# Walking a minibinder across a DinB-like domain, one substitution at a time

## The target and its site

The target is a DinB-like domain-containing protein from Fibrella; the chain here may be only one domain of it. The binder is a 76-residue helical minibinder. Both structures and outcomes here are computed, not measured, so read every effect as likely but unverified.

Target: MQYVSSVIWTKIQAKVAYTTLCRYVWLNQTNSIRLMTLATARPDVLGAIQHITDWFNSPGLADAWTRPQGEKWTIEQEVAHLLRSTYGLVQLYGEPARVNWRPTDRPSRSYDEIVAQYNAGLEQLPPTTNAAIRETQPKSLVEQNTAWHQTLAAVEALLPTLSDMDLTGNTVWKHPILGPVTGLEMLFFTTHHTYHHLASLKRKQGNDER

Starting binder: MEFTDEEVEAWRERLGGALRLQVKEGWELTPDEKAFLALVDAGESTETLRQHLRDNPELGAFLKNDFWAYVPPKNA

Predicted structure:
Amino acid sequence: MQYVSSVIWTKIQAKVAYTTLCRYVWLNQTNSIRLMTLATARPDVLGAIQHITDWFNSPGLADAWTRPQGEKWTIEQEVAHLLRSTYGLVQLYGEPARVNWRPTDRPSRSYDEIVAQYNAGLEQLPPTTNAAIRETQPKSLVEQNTAWHQTLAAVEALLPTLSDMDLTGNTVWKHPILGPVTGLEMLFFTTHHTYHHLASLKRKQGNDER
Amino acid sequence: MEFTDEEVEAWRERLGGALRLQVKEGWELTPDEKAFLALVDAGESTETLRQHLRDNPELGAFLKNDFWAYVPPKNA
């Protein structure tokens, strides 16, 4: 009977559609990380910061906070690094720092170029240990969660005050690996850097080595 | 501003590497960065590098406070 054959055909088509949709969603997540542009830079960097904010609510994070990770940073140390670098946006874009901005005609590098140059630069640098880190006093999970929310709020208030020409027409800082970066390039870097550390933090939470 | 021996040797490797990368990419170094890289290339002592950072307080302050915020150790 055609109805029975039609039902089987419909189930096959639904499975193909589901598999295609799952692949599309996976590719779309990867592509949205790589397709960051001037038009999306502000909401995308805020989205990345919000994912860390959400991650602070992870179950079991308090128990994992200072768990040894061999020679690698603990979660506490990595969060301290990430918080300092992310607060750097507030420092670089705030009114007092704008005297240090330098006009530029150089087109901003793309998100993909920034990511590639940063990762290649990290691979070329000699290894070093955590002994070089300047943290003089560890911070609690509660302290850093509070500081992270304050950083998110400050970035959220600051970004709408910056025009597209403010972002593309000025270098705001000389990054040790990337060299002089425009305001737009710094948003690209911050977004990538935030997701890189989010992935690392999630791996460290799941580690059972220590 | 003071650096331990361990800190100075970390800066020999990491800042020396970063400055060499900037030159390779076509960026212009500042005079104090050029001088630091020249001391690294010459194999100068820990104390010579430390004294350079004392004599160049903007570079010393950057290394003390900000460099690691934007360039984590490879083992991070």

The site mixes helix surface (H81, R84, S85, G121) with loops (W73, L125 to P127, and W173 to P180). It is rich in prolines and aromatics, with a prominent positive charge at K174. The starting binder meets it with helix 1, helix 4, the loop around W27 and E28, and its C-terminal tail. On helix 2, E33 forms a salt bridge with target K174.

Each candidate below is compared with the baseline, meaning the best design so far.

## Helix 4 and the C-terminal tail

The first candidate is N65G, on helix 4. Taken on its own, N65G appears to disfavor binding, by a plain margin in the predictions, so the baseline stays. N65 makes a hydrogen bond to target R84 through its backbone; G65 only grazes R84, and the whole pose shifts. W68 also loses its backbone hydrogen bond to H81. Glycine has no side chain to help hold the helix in place, which may be why.

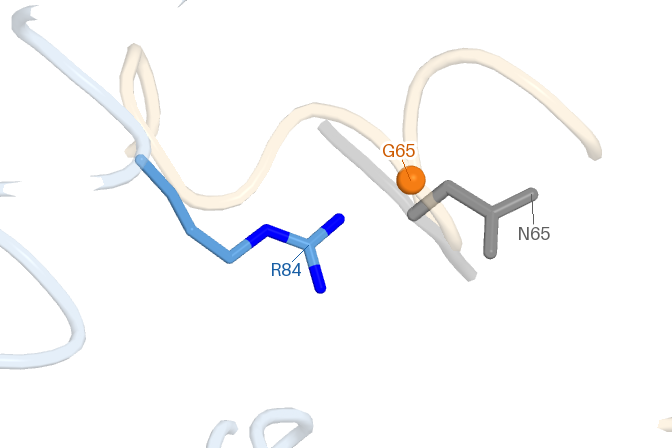
Close-up of N65G, with target residue R84 in blue, the old side chain in gray and the new one in orange. Dashes in these pictures mark polar contacts in a single prediction; the description keeps to bonds found in a majority of the models.

Next is N75D, in the tail. For the N75D variant, the interface with the target is predicted to bind better, a plain gain, and D75 joins the baseline. N75 lies loosely near E71, K72, W73 and T128, while D75 stays lightly in touch with K72 alone. A negative charge near that lysine is a plausible benefit. Elsewhere, Y70 gains a side-chain hydrogen bond to the backbone of S85 and a backbone hydrogen bond to Y118, while W27 loses its hydrogen bond to the backbone of L178.

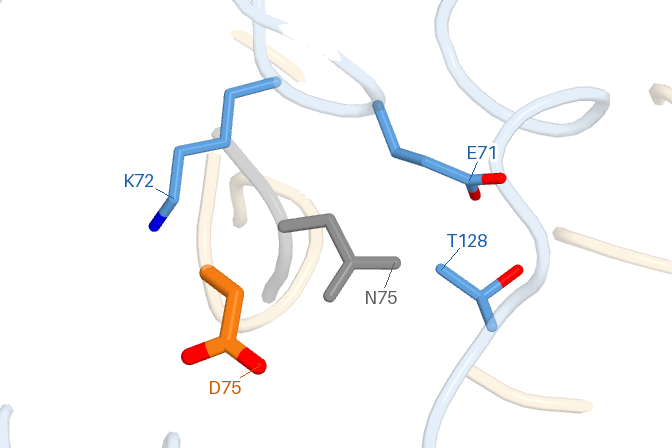
Close-up of N75D, with target residues E71, K72 and T128.

E7D/F67Y changes helix 1 and helix 4 together. The E7D/F67Y variant's affinity for the target is predicted to have decreased by a large margin, and the baseline is kept. E7 has no lasting contact and D7 only brushes A132. F67 sits against P176, but Y67 leaves it for a light touch on I133, and Y70 loses both of its hydrogen bonds. The added hydroxyl may suit the greasy proline less well, though the pair can't be untangled.

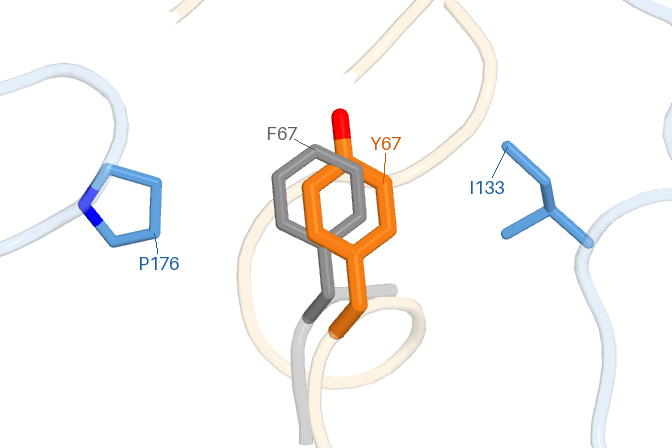
Close-up of F67Y, with target residues I133 and P176.

## The surroundings of K174

L29H is in the loop after W27. L29H is likely a setback, and a large one by prediction; L29 stays in the baseline. Both the leucine and the histidine make only slight contact with K174. W27 picks up L178 and Y70 picks up P176, while P73 lets go of T128. Those contacts don't explain so large a loss.

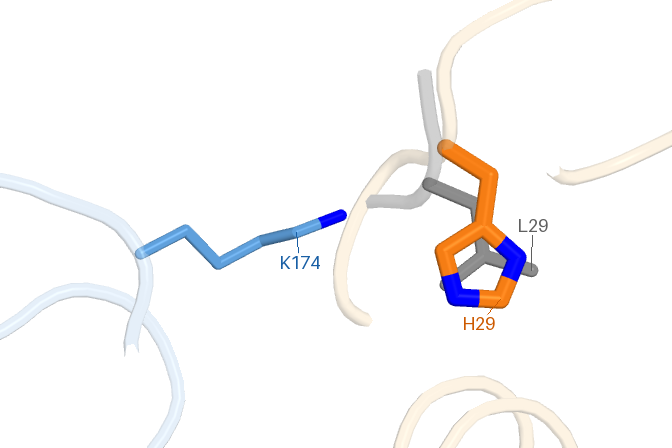
Close-up of L29H, with target residue K174.

E33K is on helix 2. Modeling suggests that, upon E33K, the binder loses much of its affinity for the target, so the baseline is unchanged. E33 pairs its negative charge with K174, whereas K33 has no steady partner. Two positive charges should repel, which is the likely reason. Q22 also loses its hydrogen bond to K174, and F62 comes away from W173.

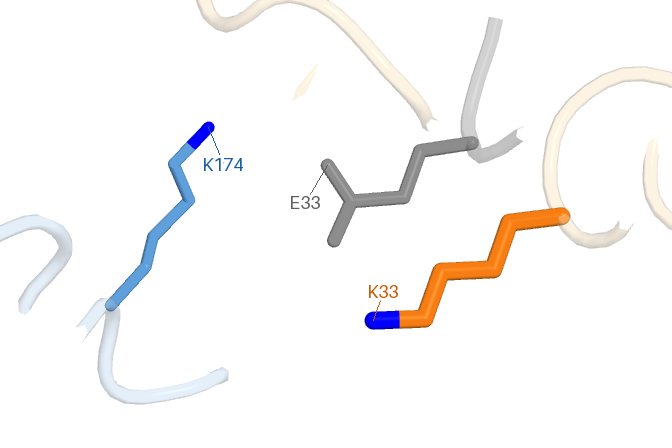
Close-up of E33K, with target residue K174.

E33N/F62R changes the same helix 2 position along with one on helix 4. E33N/F62R, compared with the baseline, is predicted to reduce affinity for the target strongly, and it is not carried forward. In the baseline, E33 holds K174 and F62 lies against W173 and P176. With both changed, the model finds no placement it can trust, so there are no new contacts to interpret. Losing a charge pair and putting a charge where a greasy ring sat could each contribute; the pair doesn't say which matters more.

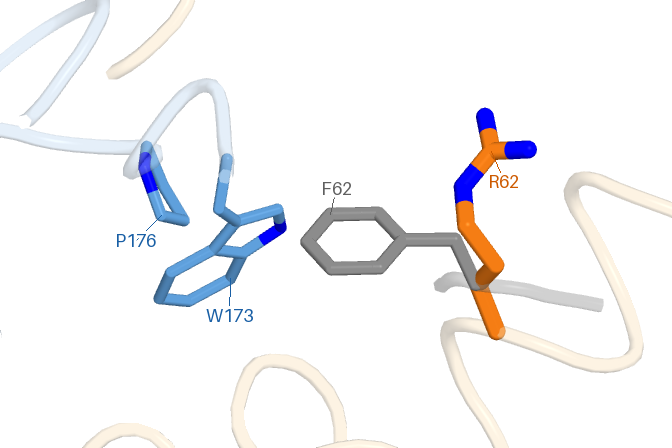
Close-up of F62R, with target residues W173 and P176.

## Helix 1 and the loops beside it

R14K is on helix 1. Taken on its own, R14K appears to disfavor binding, a plain predicted loss, and R14 stays. R14 lies along L125 and T128 and its side chain hydrogen-bonds to the backbone of P126. K14 keeps the first two contacts but loses the hydrogen bond. Since both residues are positive, charge alone doesn't seem to be enough here. L21 also loses G121, and P73 loses T128 and I133.

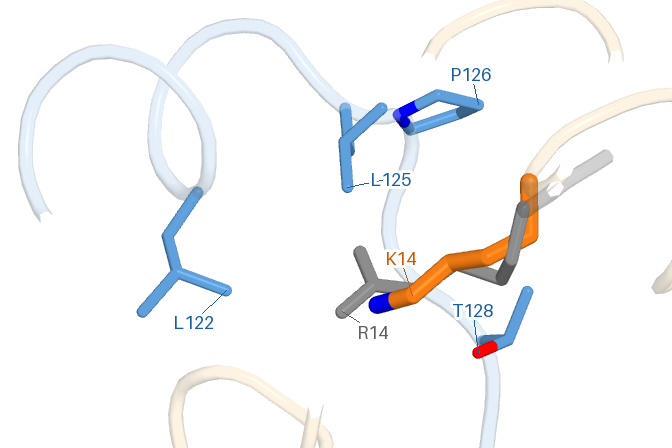
Close-up of R14K, with target residues L122, L125, P126 and T128.

E28G/D75Y pairs the W27 loop with the tail. For the E28G/D75Y variant, the interface with the target is predicted to bind far worse, and the baseline holds. The local contacts look healthy: G28 makes a backbone hydrogen bond to K174, which E28 only grazes, and Y75 settles on P127, where D75 had just a light touch on K72. But Y70 loses its hydrogen bonds to S85 and Y118. The pair also removes two negative charges that sit near target lysines, a possible cost.

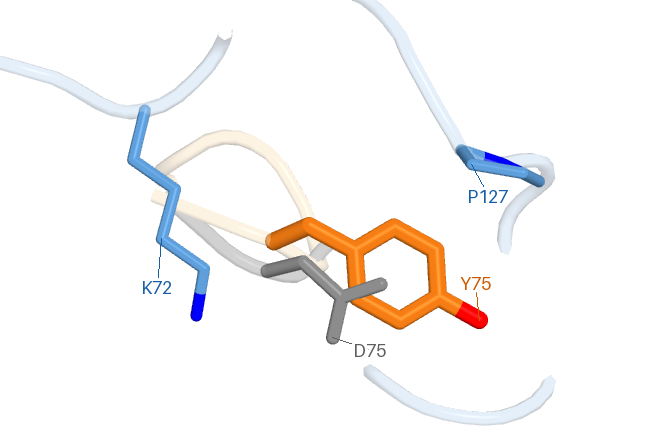
Close-up of D75Y, with target residues K72 and P127.

A18M/L29R changes helix 1 and the nearby loop. The A18M/L29R variant's affinity for the target is predicted to have decreased by a large margin, leaving the baseline as it was. M18 stays against P176, as A18 does, and R29 has the same faint contact with K174 as L29. The damage shows on helix 4, where F62 loses W173 and P176, and F67 loses P176. The bulkier methionine may crowd its neighbors, but R29 could equally be to blame.

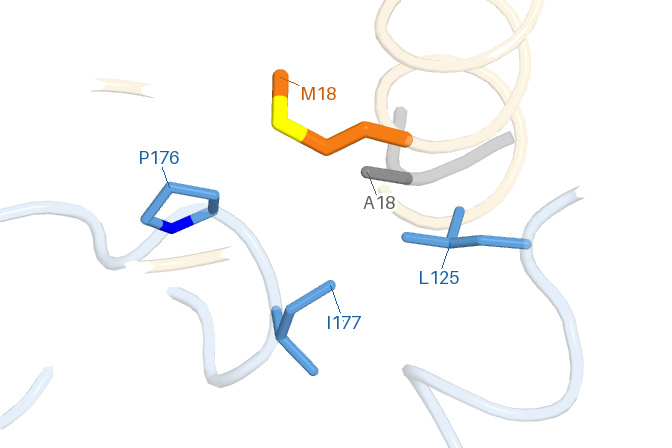
Close-up of A18M, with target residues L125, P176 and I177.

E7K is near the start of helix 1. E7K is likely a setback, again large by prediction, and E7 is retained. E7 has no steady contact with the target. K7 lightly touches R134 and E135, one like charge and one opposite, so the contacts give no clear reason for the loss.

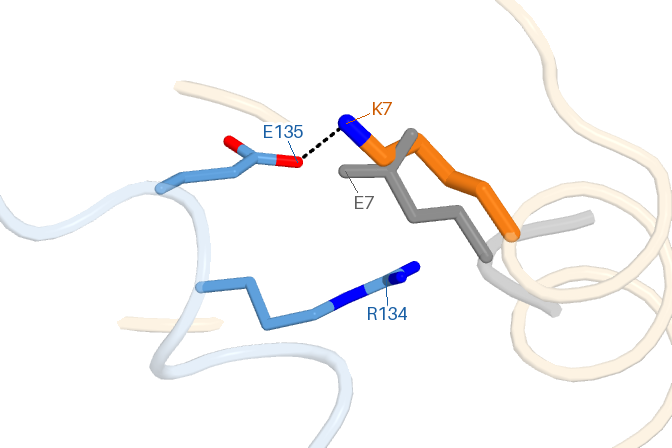
Close-up of E7K, with target residues R134 and E135.

Q22D/P72L joins helix 1 with the tail. Modeling suggests that, upon Q22D/P72L, the binder loses a great deal of affinity for the target; neither substitution is kept. Q22 uses its side chain to hydrogen-bond both K174 and the backbone of P176. D22 forms a salt bridge with K174 but gives up P176. P72 rests on W73 and H81, while L72 moves to Y118. The pose shifts, and R14 loses L125 and its hydrogen bond to P126. The gained charge pair evidently doesn't make up for the rest, whichever substitution is the main cause.

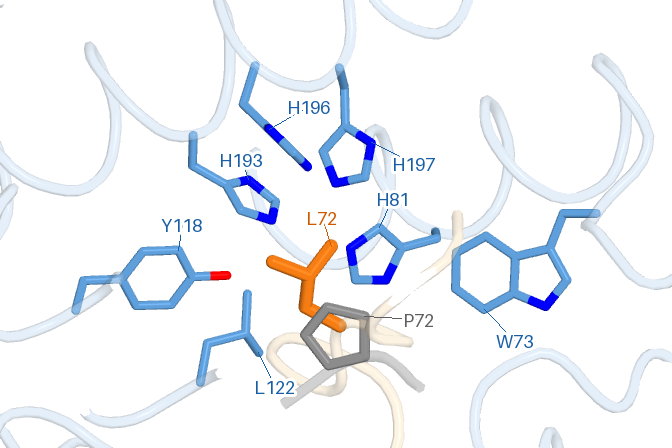
Close-up of P72L, with target residues W73, H81, Y118, L122, H193, H196 and H197.

## The W27 loop and the tail

W27F is in the loop after helix 1. W27F, compared with the baseline, is predicted to preserve affinity for the target, and with no gain to bank, W27 stays. W27 covers R106, G179 and P180; F27 keeps the glycine and proline but gives up R106. Y70 gains P176 and loses its hydrogen bond to S85, while K74 reaches E123. An aromatic ring of either size seems to serve here.

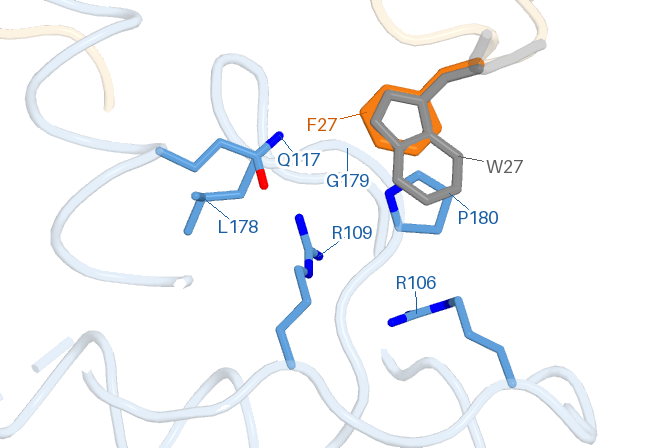
Close-up of W27F, with target residues R106, R109, Q117, L178, G179 and P180.

A18I/P73I pairs helix 1 with the tail. Taken together, A18I/P73I appears to disfavor binding, with a large predicted loss, and the baseline stands. I18 keeps P176 and adds L125, but R14 loses L125. I73 keeps W73 and T128 but loses I133. F62 also comes off P176, and Y70 loses its backbone hydrogen bond to Y118. A bulkier residue at 18 may displace R14, though the share owed to P73I is unknown.

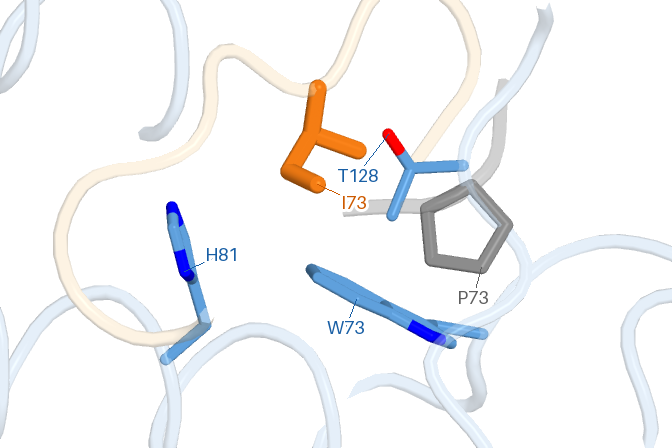
Close-up of P73I, with target residues W73, H81 and T128 and the old binder laid onto the new pose.

A76R is at the very end of the tail. For the A76R variant, the interface with the target is predicted to bind far worse, so A76 is kept. A76 nestles against W73, with backbone hydrogen bonds to W73 and K204. R76 keeps none of this. A large, positively charged side chain is a poor match for a snug spot beside a lysine, which may explain it. R14 also loses L125 and its hydrogen bond to P126.

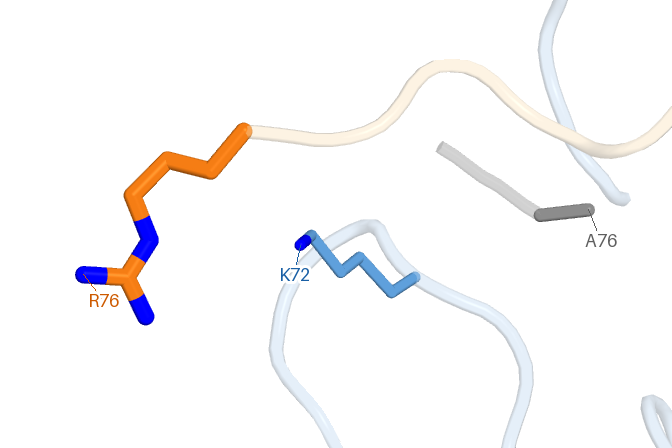
Close-up of A76R, with target residue K72 and the old binder laid onto the new pose.

## Helix 1 and helix 4

W11Y/E13K changes two positions on helix 1. The W11Y/E13K variant's affinity for the target is predicted to have increased, a plain gain, and both substitutions enter the baseline. Neither W11 nor Y11 has a steady contact. E13 only skims P126, P127 and T128, while K13 lies against P126, perhaps helped by lysine's long greasy stem. A10 gains T128 and R14 gains a hydrogen bond to the backbone of L125, although Y70 loses the one to S85. The credit can't be split.

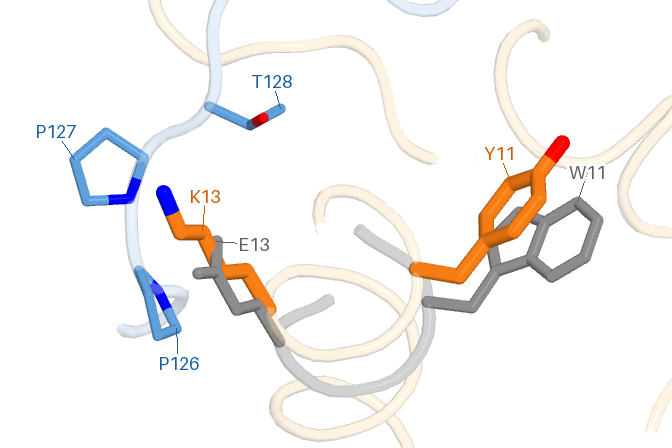
Close-up of E13K and W11Y, with target residues P126, P127 and T128.

D66T is on helix 4. D66T is likely an improvement, plain in size by prediction, and it is carried forward. D66 lightly touches R84; T66 instead sits against W173. An uncharged, less polar side chain probably suits that aromatic neighbor better. A10, Y11 and R14 all gain contact with I133, while F62 loses P176 and W68 loses T128.

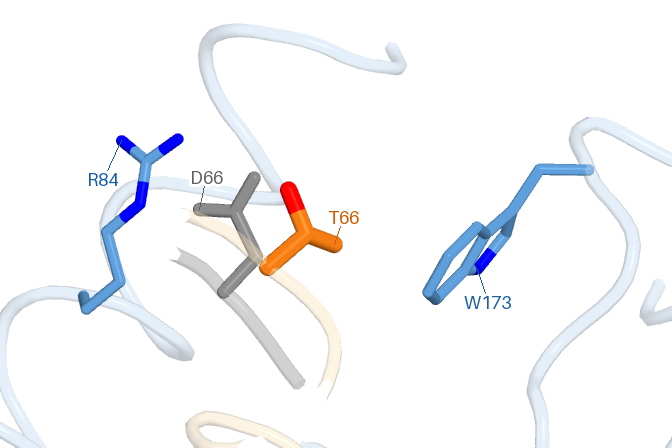
Close-up of D66T, with target residues R84 and W173.

The overall best is therefore the starting binder with W11Y, E13K, D66T and N75D. It is predicted to bind far better than the start, with a confidently modeled interface.

Final binder: MEFTDEEVEAYRKRLGGALRLQVKEGWELTPDEKAFLALVDAGESTETLRQHLRDNPELGAFLKNTFWAYVPPKDA

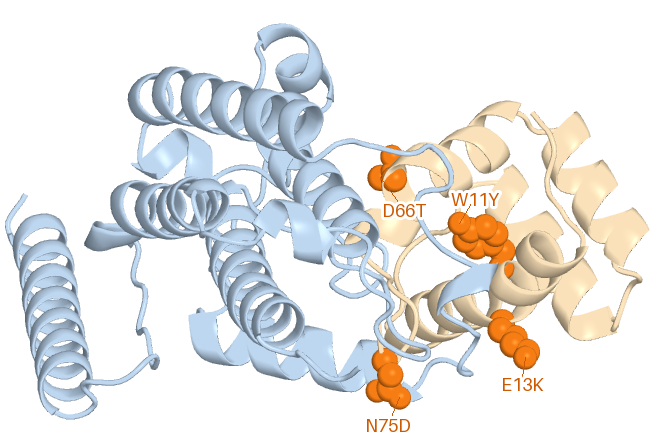
The whole final complex, with the target in pale blue, the binder in pale orange, and the side chains that differ from the start as orange spheres.

## What this target wants from a binder

The predictions favor a negative charge facing K174: E33 does this, and E33K fails on its own. Beside it, Q22 reaches both K174 and the backbone of P176, and the one replacement tried, aspartate, fails alongside P72L.

On helix 1, they favor arginine at 14, since lysine loses the hydrogen bond to P126. They favor small alanine at 18, though both larger residues were tried only in pairs. K13 against P126 looks useful, with its credit shared with Y11. E7 and L29 are best left alone, for reasons the contacts don't show.

The proline and tryptophan surfaces want greasy or aromatic partners: F62 and F67 on helix 4, and either W or F at 27. T66 suits W173 better than aspartate does. N65 is preferred over glycine.

In the tail, aspartate at 75 is favored near K72, and A76 should stay small. P72 and P73 also look worth keeping, but each was changed only alongside another residue. Above all, avoid adding positive charge near K174 or K204, and don't judge a substitution by its local contacts alone: several candidates gain a neat new contact and are still predicted to bind far worse.